Student: The target is a bacterial DUF4864 domain-containing protein: MNSPDQTQNSPAESASPNPKLKPDEVIGLQLEALQKNDIPAPNSGIRTAFRFASPENRAATGPIERFIQLVKNPLYRPLLNHKSVKRAPIVVEDDVAQQRVTVTSADGEQIDYKFTMSKQNGGEYKDCWMTDGVERVSDEERQKELQRIASNNGHTAHQ

The starting minibinder is: MEEEKEELAKLTAKDPKLKELAFKILDIASDPNTSEDTFYKSLDKLKENGKDYTLSERSKLFAVVYFLLFVYNEYNYYQ

Modelled complex:
């Protein structure tokens, strides 16, 4: 056992696009960073999420100051400093992946989001999985999906 | 506004159905009298229209959604 002090930096804080990261790992790093959004500095979590935003996503949402305002919109603000998150199994087809997550916000509200990732096939981020978008699932759509799962899937509960 | 229209046109260039709906939502997003609920319900209609999209097409849909959120914020919150 070496040092007991392991609090200097969060791994999520220093994370950047890397071909060795699987798409579910990229999503997890972003969620971990967003959970501690202002550590070590204001909006560090949002800045991490932007580092993993694909070039197409950045074209729509950037620069970073505008991206910060978008994430602080009431639709996406529950991701910031959330209490917990449950993650459904990721679905990967070729170079595209999607994962549904259920966030328990700092206020205790449960919201579903769907991350869509793509593996870059060229450019600076070749072979890196990056975020093309995050969709908030409406309460109506969430209820319809829960009903579909319950009627189609009589044994195994989802996480 | 012409800059927003040009950018949205680039984002939707290869999908005429997405383009038509996205431009209607652009008008909604840029109206400062639009309620938050009205705007977000219009985004739900965009998602429903893209229900049959491939996963790749859905990632482009999300770029459009983020862009429209940005426009809404500029006209309704960031002022």

All structures and binding outcomes here are computed predictions, and none has been measured.

How is predicted binding affected by the binder swaps K60D and Y66F?

Tutor: Negatively, so the starting design remains the parent, the best design so far. Its K60 only grazes target E56, while Y66 rests against target T61, Y76 and G133 and hydrogen-bonds to the V134 backbone. The mutant has no reliable pose. Losing that hydroxyl could hurt, as could placing an acid near E56.

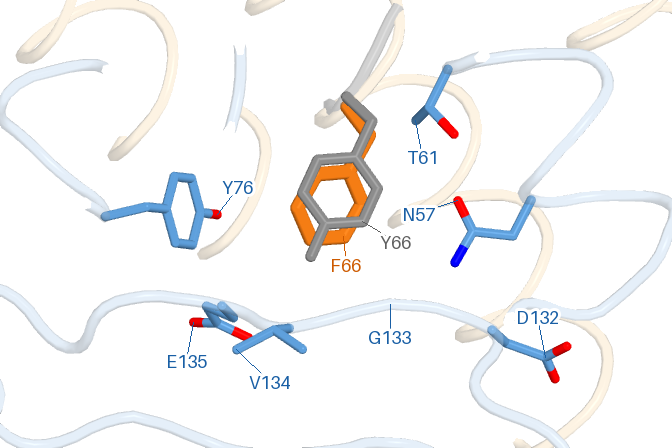
Y66F on the parent's pose, with the old side chain gray, the new one orange, and target residues including T61, Y76 and V134 blue. Here and below, any dashes link polar atoms that lie close in one sampled model; the text counts only contacts that most of the models share.

Student: Good or bad for binding: F67I?

Tutor: Neither, by prediction, so the parent stays. Binder F67 has no steady contact, and isoleucine just brushes target R66. The pose shifts, with changes that may cancel: binder Y77 meets target P74, while binder Y40 loses its hydrogen bond to target N73.

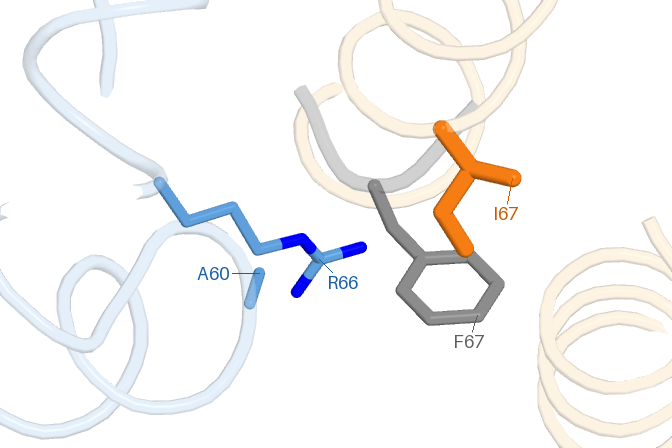
F67I with target A60 and R66.

Student: Is the Y78H mutant a stronger or weaker binder than the parent?

Tutor: It is predicted to be about on par, and isn't kept. This loop tyrosine only skims target Q69, and histidine finds no lasting partner, so little seems at stake.

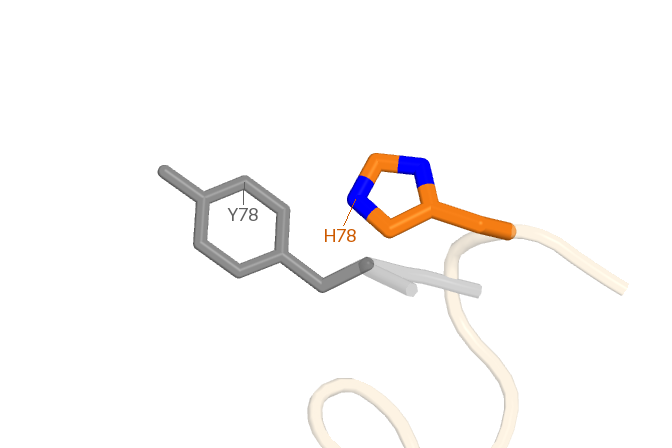
Y78H, with no target residue close enough to draw.

Student: I'm curious whether N73I leaves the target bound more firmly.

Tutor: No, just as firmly in the model, so asparagine stays. Binder N73 hydrogen-bonds to the target's own N73, whereas isoleucine nestles against target L70, N73, L75 and Y76. Nonpolar contact may roughly repay the lost bond.

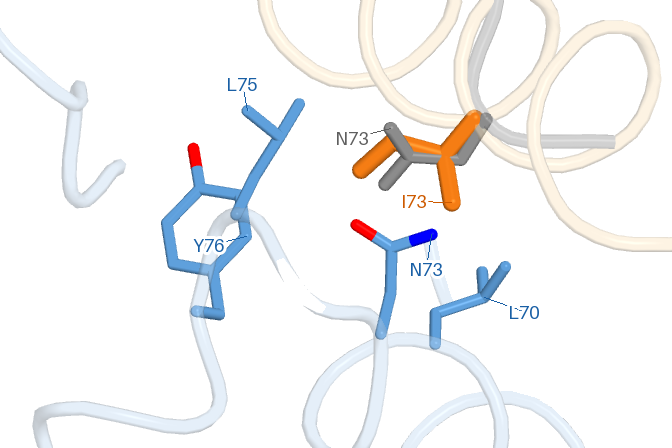
N73I with target L70, N73, L75 and Y76.

Student: Would Y40L with K47F be a step backward?

Tutor: No, a predicted step forward, making this the new parent. Leucine keeps tyrosine's contact with target L75 but loses the hydrogen bond to target N73. Phenylalanine lies against target E135, as lysine does, but gives up a bond to the target's R136 backbone. The pose shifts, bringing binder L55 against target S118 and binder R58 against target T116. Nonpolar side chains may seat this helix better, though neither swap earns the credit alone.

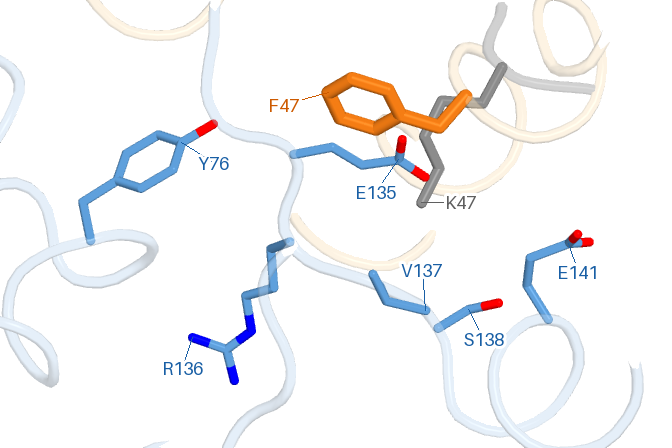
K47F with target residues including E135 and R136.

Student: How is binding affected by R58K with S59L?

Tutor: Very negatively, the prediction says, and both are dropped. In the parent, R58 leans on target T116 and S59 hydrogen-bonds to target E56. Leucine cannot make that bond and may crowd a polar spot, but without a dependable mutant pose the cause stays open.

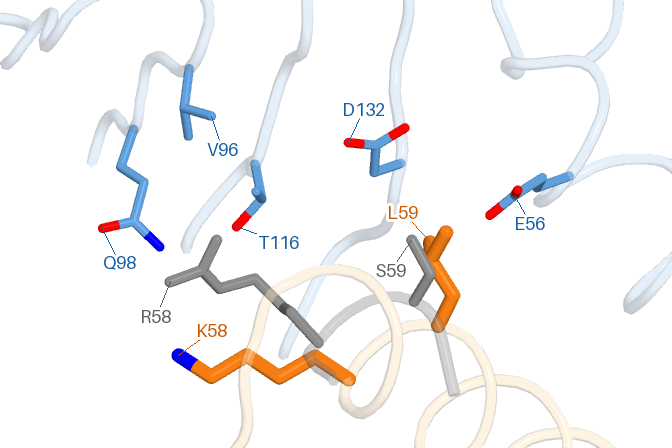
S59L and R58K with target residues including E56, T116 and D132.

Student: Good or bad for binding: F47K with F70L?

Tutor: Bad, as modelled, so the parent stands. Lysine regains the bond to the target's R136 backbone but loses the ring's contact with target E135. Binder residue 70 touches target R66 and L70 either way. Either ring may cover the surface better than its replacement.

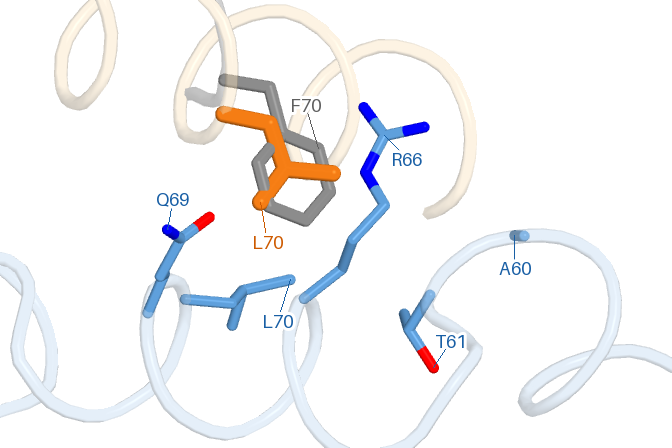
F70L with target residues including R66 and L70.

Student: Is the mutant with F62S and Y66L stronger or weaker than the parent?

Tutor: Far weaker by prediction, and discarded. Binder F62 covers target T116 and the strand from D132 to E135. Binder Y66 touches target T61, L70 and Y76 and bonds to the V134 backbone. The mutant cannot be placed with confidence, suggesting that one or both rings anchor the interface.

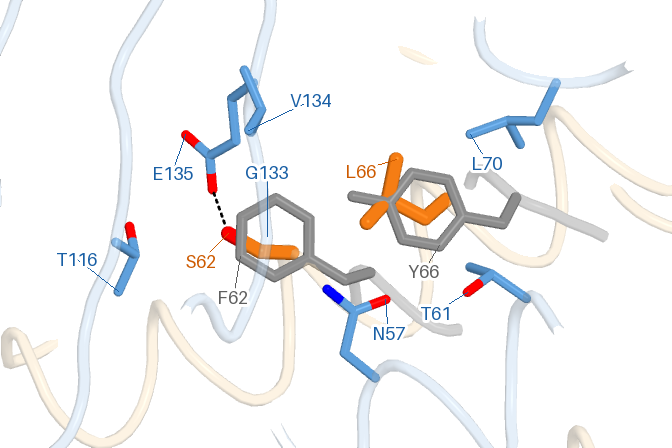
Y66L and F62S with target residues including T61, T116, G133 and V134.

Student: I'd like to know whether D44A with R58L holds the target more firmly.

Tutor: No, it is expected to hold far less firmly, so neither is kept. Binder D44 sits against target S138, and binder R58 against target T116. No trustworthy pose emerges. Both swaps remove charges beside polar target surface, which may explain the loss.

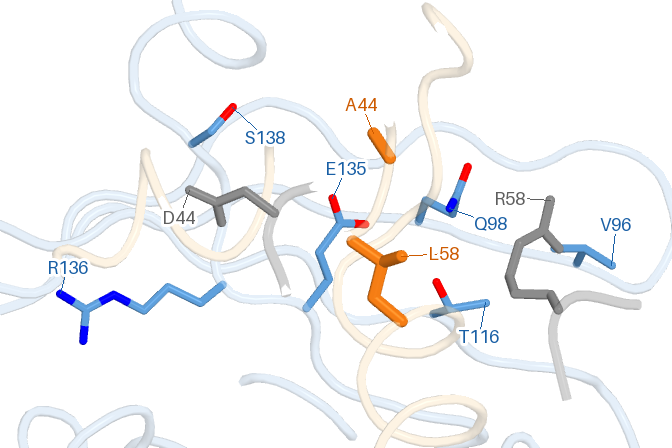
R58L and D44A on the parent's pose, with target residues including T116, E135, R136 and S138.

Student: Would L69F be a step backward?

Tutor: Yes, predicted binding worsens, so leucine stays. It fits among target L70, N73, L75 and Y76, whereas phenylalanine reaches only the last two. The rigid ring is probably the wrong shape for this patch.

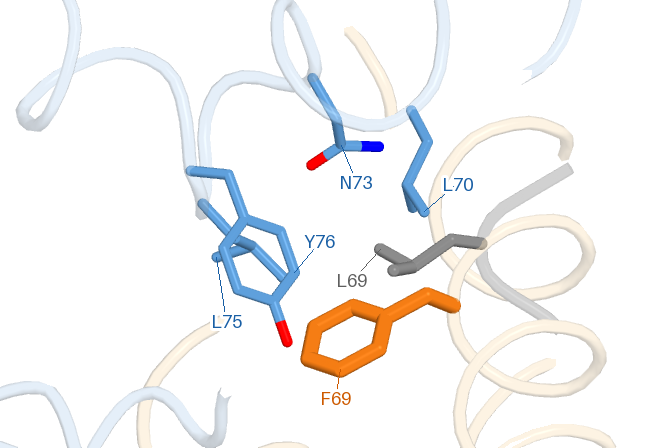
L69F with target L70, N73, L75 and Y76.

Student: How is binding affected by F62W?

Tutor: Very positively in the prediction, and this becomes the parent. Tryptophan touches the same target residues as phenylalanine, T116 and D132 through E135. Its broader ring plausibly covers more of the strand, where target G133 has no side chain in the way. Elsewhere, binder D37 gains a hydrogen bond to the target's D139 backbone, and binder K41 a salt bridge to target E140.

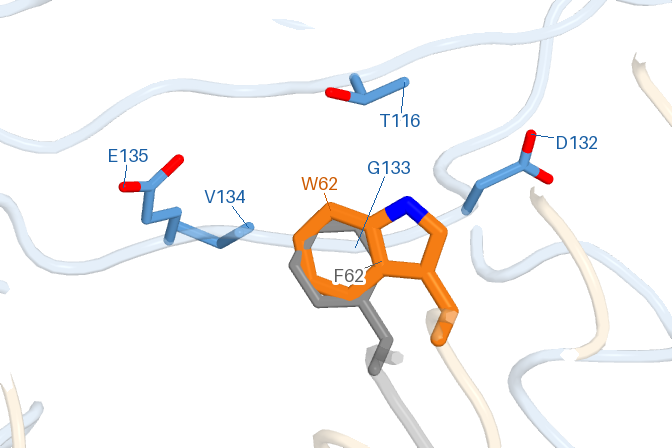
F62W with target T116 and D132 through E135.

Student: Good or bad for binding: E20K?

Tutor: Neither good nor bad, as computed, and it isn't adopted. Neither side chain makes steady contact with the target, which probably explains why reversing the charge matters so little.

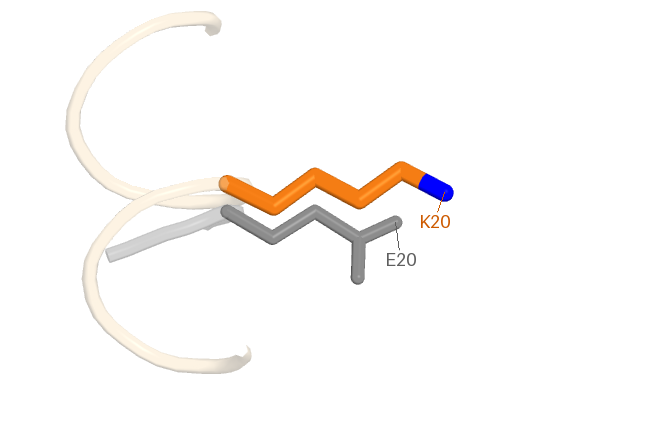
E20K, with no target residue near enough to show.

Student: Is the F39Y mutant stronger or weaker than the parent?

Tutor: Stronger, by prediction, and it takes over as parent. Phenylalanine touches target L75, while tyrosine lies against target N73 and P74 and hydrogen-bonds to that asparagine. The added hydroxyl seems to suit this polar edge of a nonpolar patch. The pose also shifts: binder E36 gains a salt bridge with target R77, while binder D37 loses its bond to target D139.

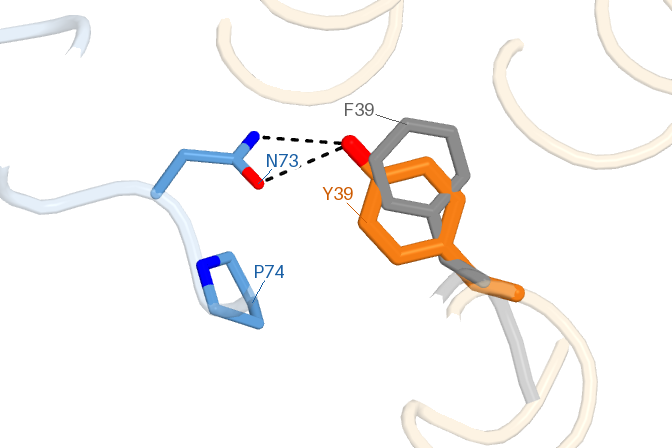
F39Y with target N73 and P74.

Student: I wonder whether R58K with Y78N leaves the target bound more firmly.

Tutor: Yes, more firmly in the model, and both carry forward. In this parent, R58 forms a salt bridge with target E135, close to the positive target K114. Lysine keeps both relationships and also presses against E135, perhaps fitting more snugly. Binder residue 78 has no steady contact before or after, but its contribution can't be excluded. Since R58K is acceptable here, S59L looks the likelier culprit earlier, although that parent differs.

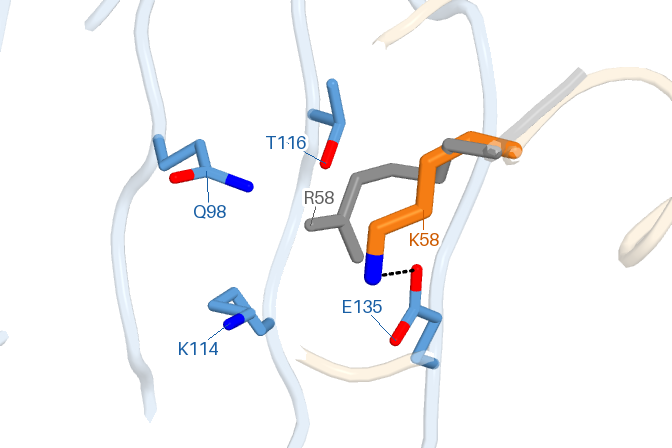
R58K with target Q98, K114, T116 and E135.

Student: Would L43I with E48K be a step backward?

Tutor: No, the prediction is more like standing still, so the parent stays. Both leucine and isoleucine touch target L75. Binder E48 pairs with target K144 but sits near the like-charged target E141. Lysine instead pairs with target E140 and touches E141, but sits near K144. Each charge apparently buys an attraction along with a repulsion.

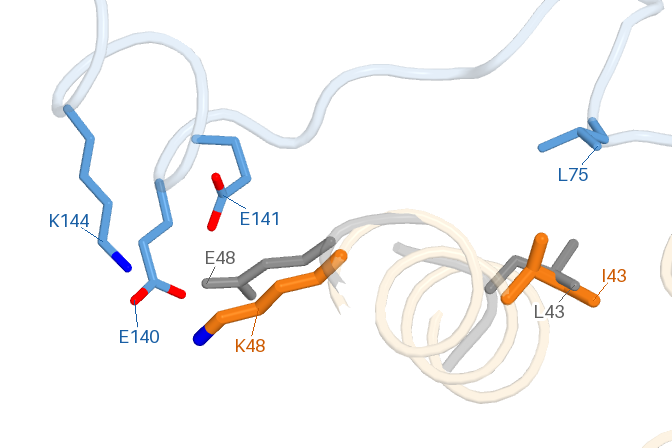
E48K and L43I with target L75, E140, E141 and K144.

Student: How is binding affected by S35T?

Tutor: Negatively, by prediction, so serine stays. Neither residue in this binder loop steadily touches the target, and the contacts don't explain the loss.

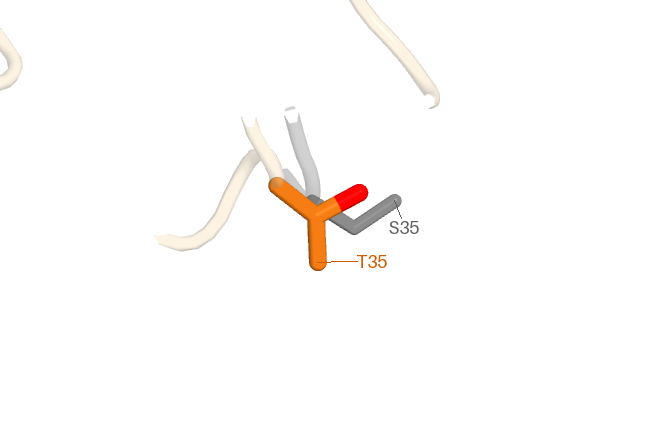
S35T, with no target residue close enough to appear.

Student: Which design is best overall?

Tutor: The one carrying F39Y, Y40L, K47F, R58K, F62W and Y78N, predicted to bind far better than the start: MEEEKEELAKLTAKDPKLKELAFKILDIASDPNTSEDTYLKSLDKLFENGKDYTLSEKSKLWAVVYFLLFVYNEYNYNQ

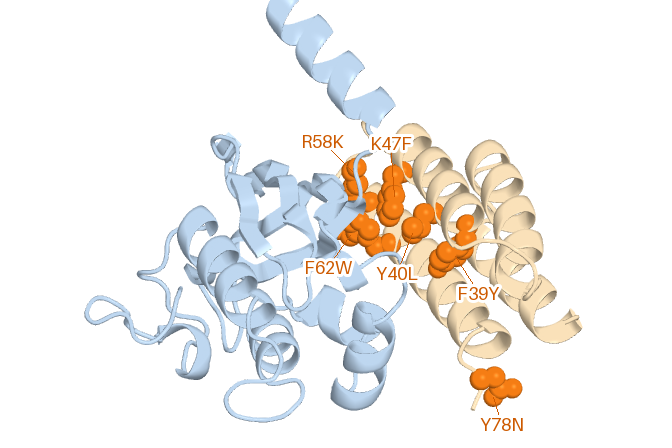
The final complex, with the target pale blue, the binder pale orange, and side chains that differ from the start as orange spheres.

Student: What does this target want from a binder?

Tutor: The predictions favor two helices presenting well-fitted nonpolar side chains. On one, a broad aromatic, W62, covers the target strand around G133, while binder Y66, L69 and F70 gather around target L70. On the other, binder L40, L43 and F47 surround target L75, and binder Y39 offers both a ring and a hydrogen bond to target N73.

Around that core, they favor complementary polar groups: binder E36 and D44 facing target R77 and R136, binder K58 facing target E135, and a small hydrogen-bonding residue at binder 59 for target E56.

They disfavor phenylalanine at binder 69 and threonine at 35. On the evidence of paired swaps only, they also argue against shrinking the binder's rings at 47, 62, 66 and 70, making 44, 58 or 59 nonpolar, or combining an acid at 60 with loss of the Y66 hydroxyl.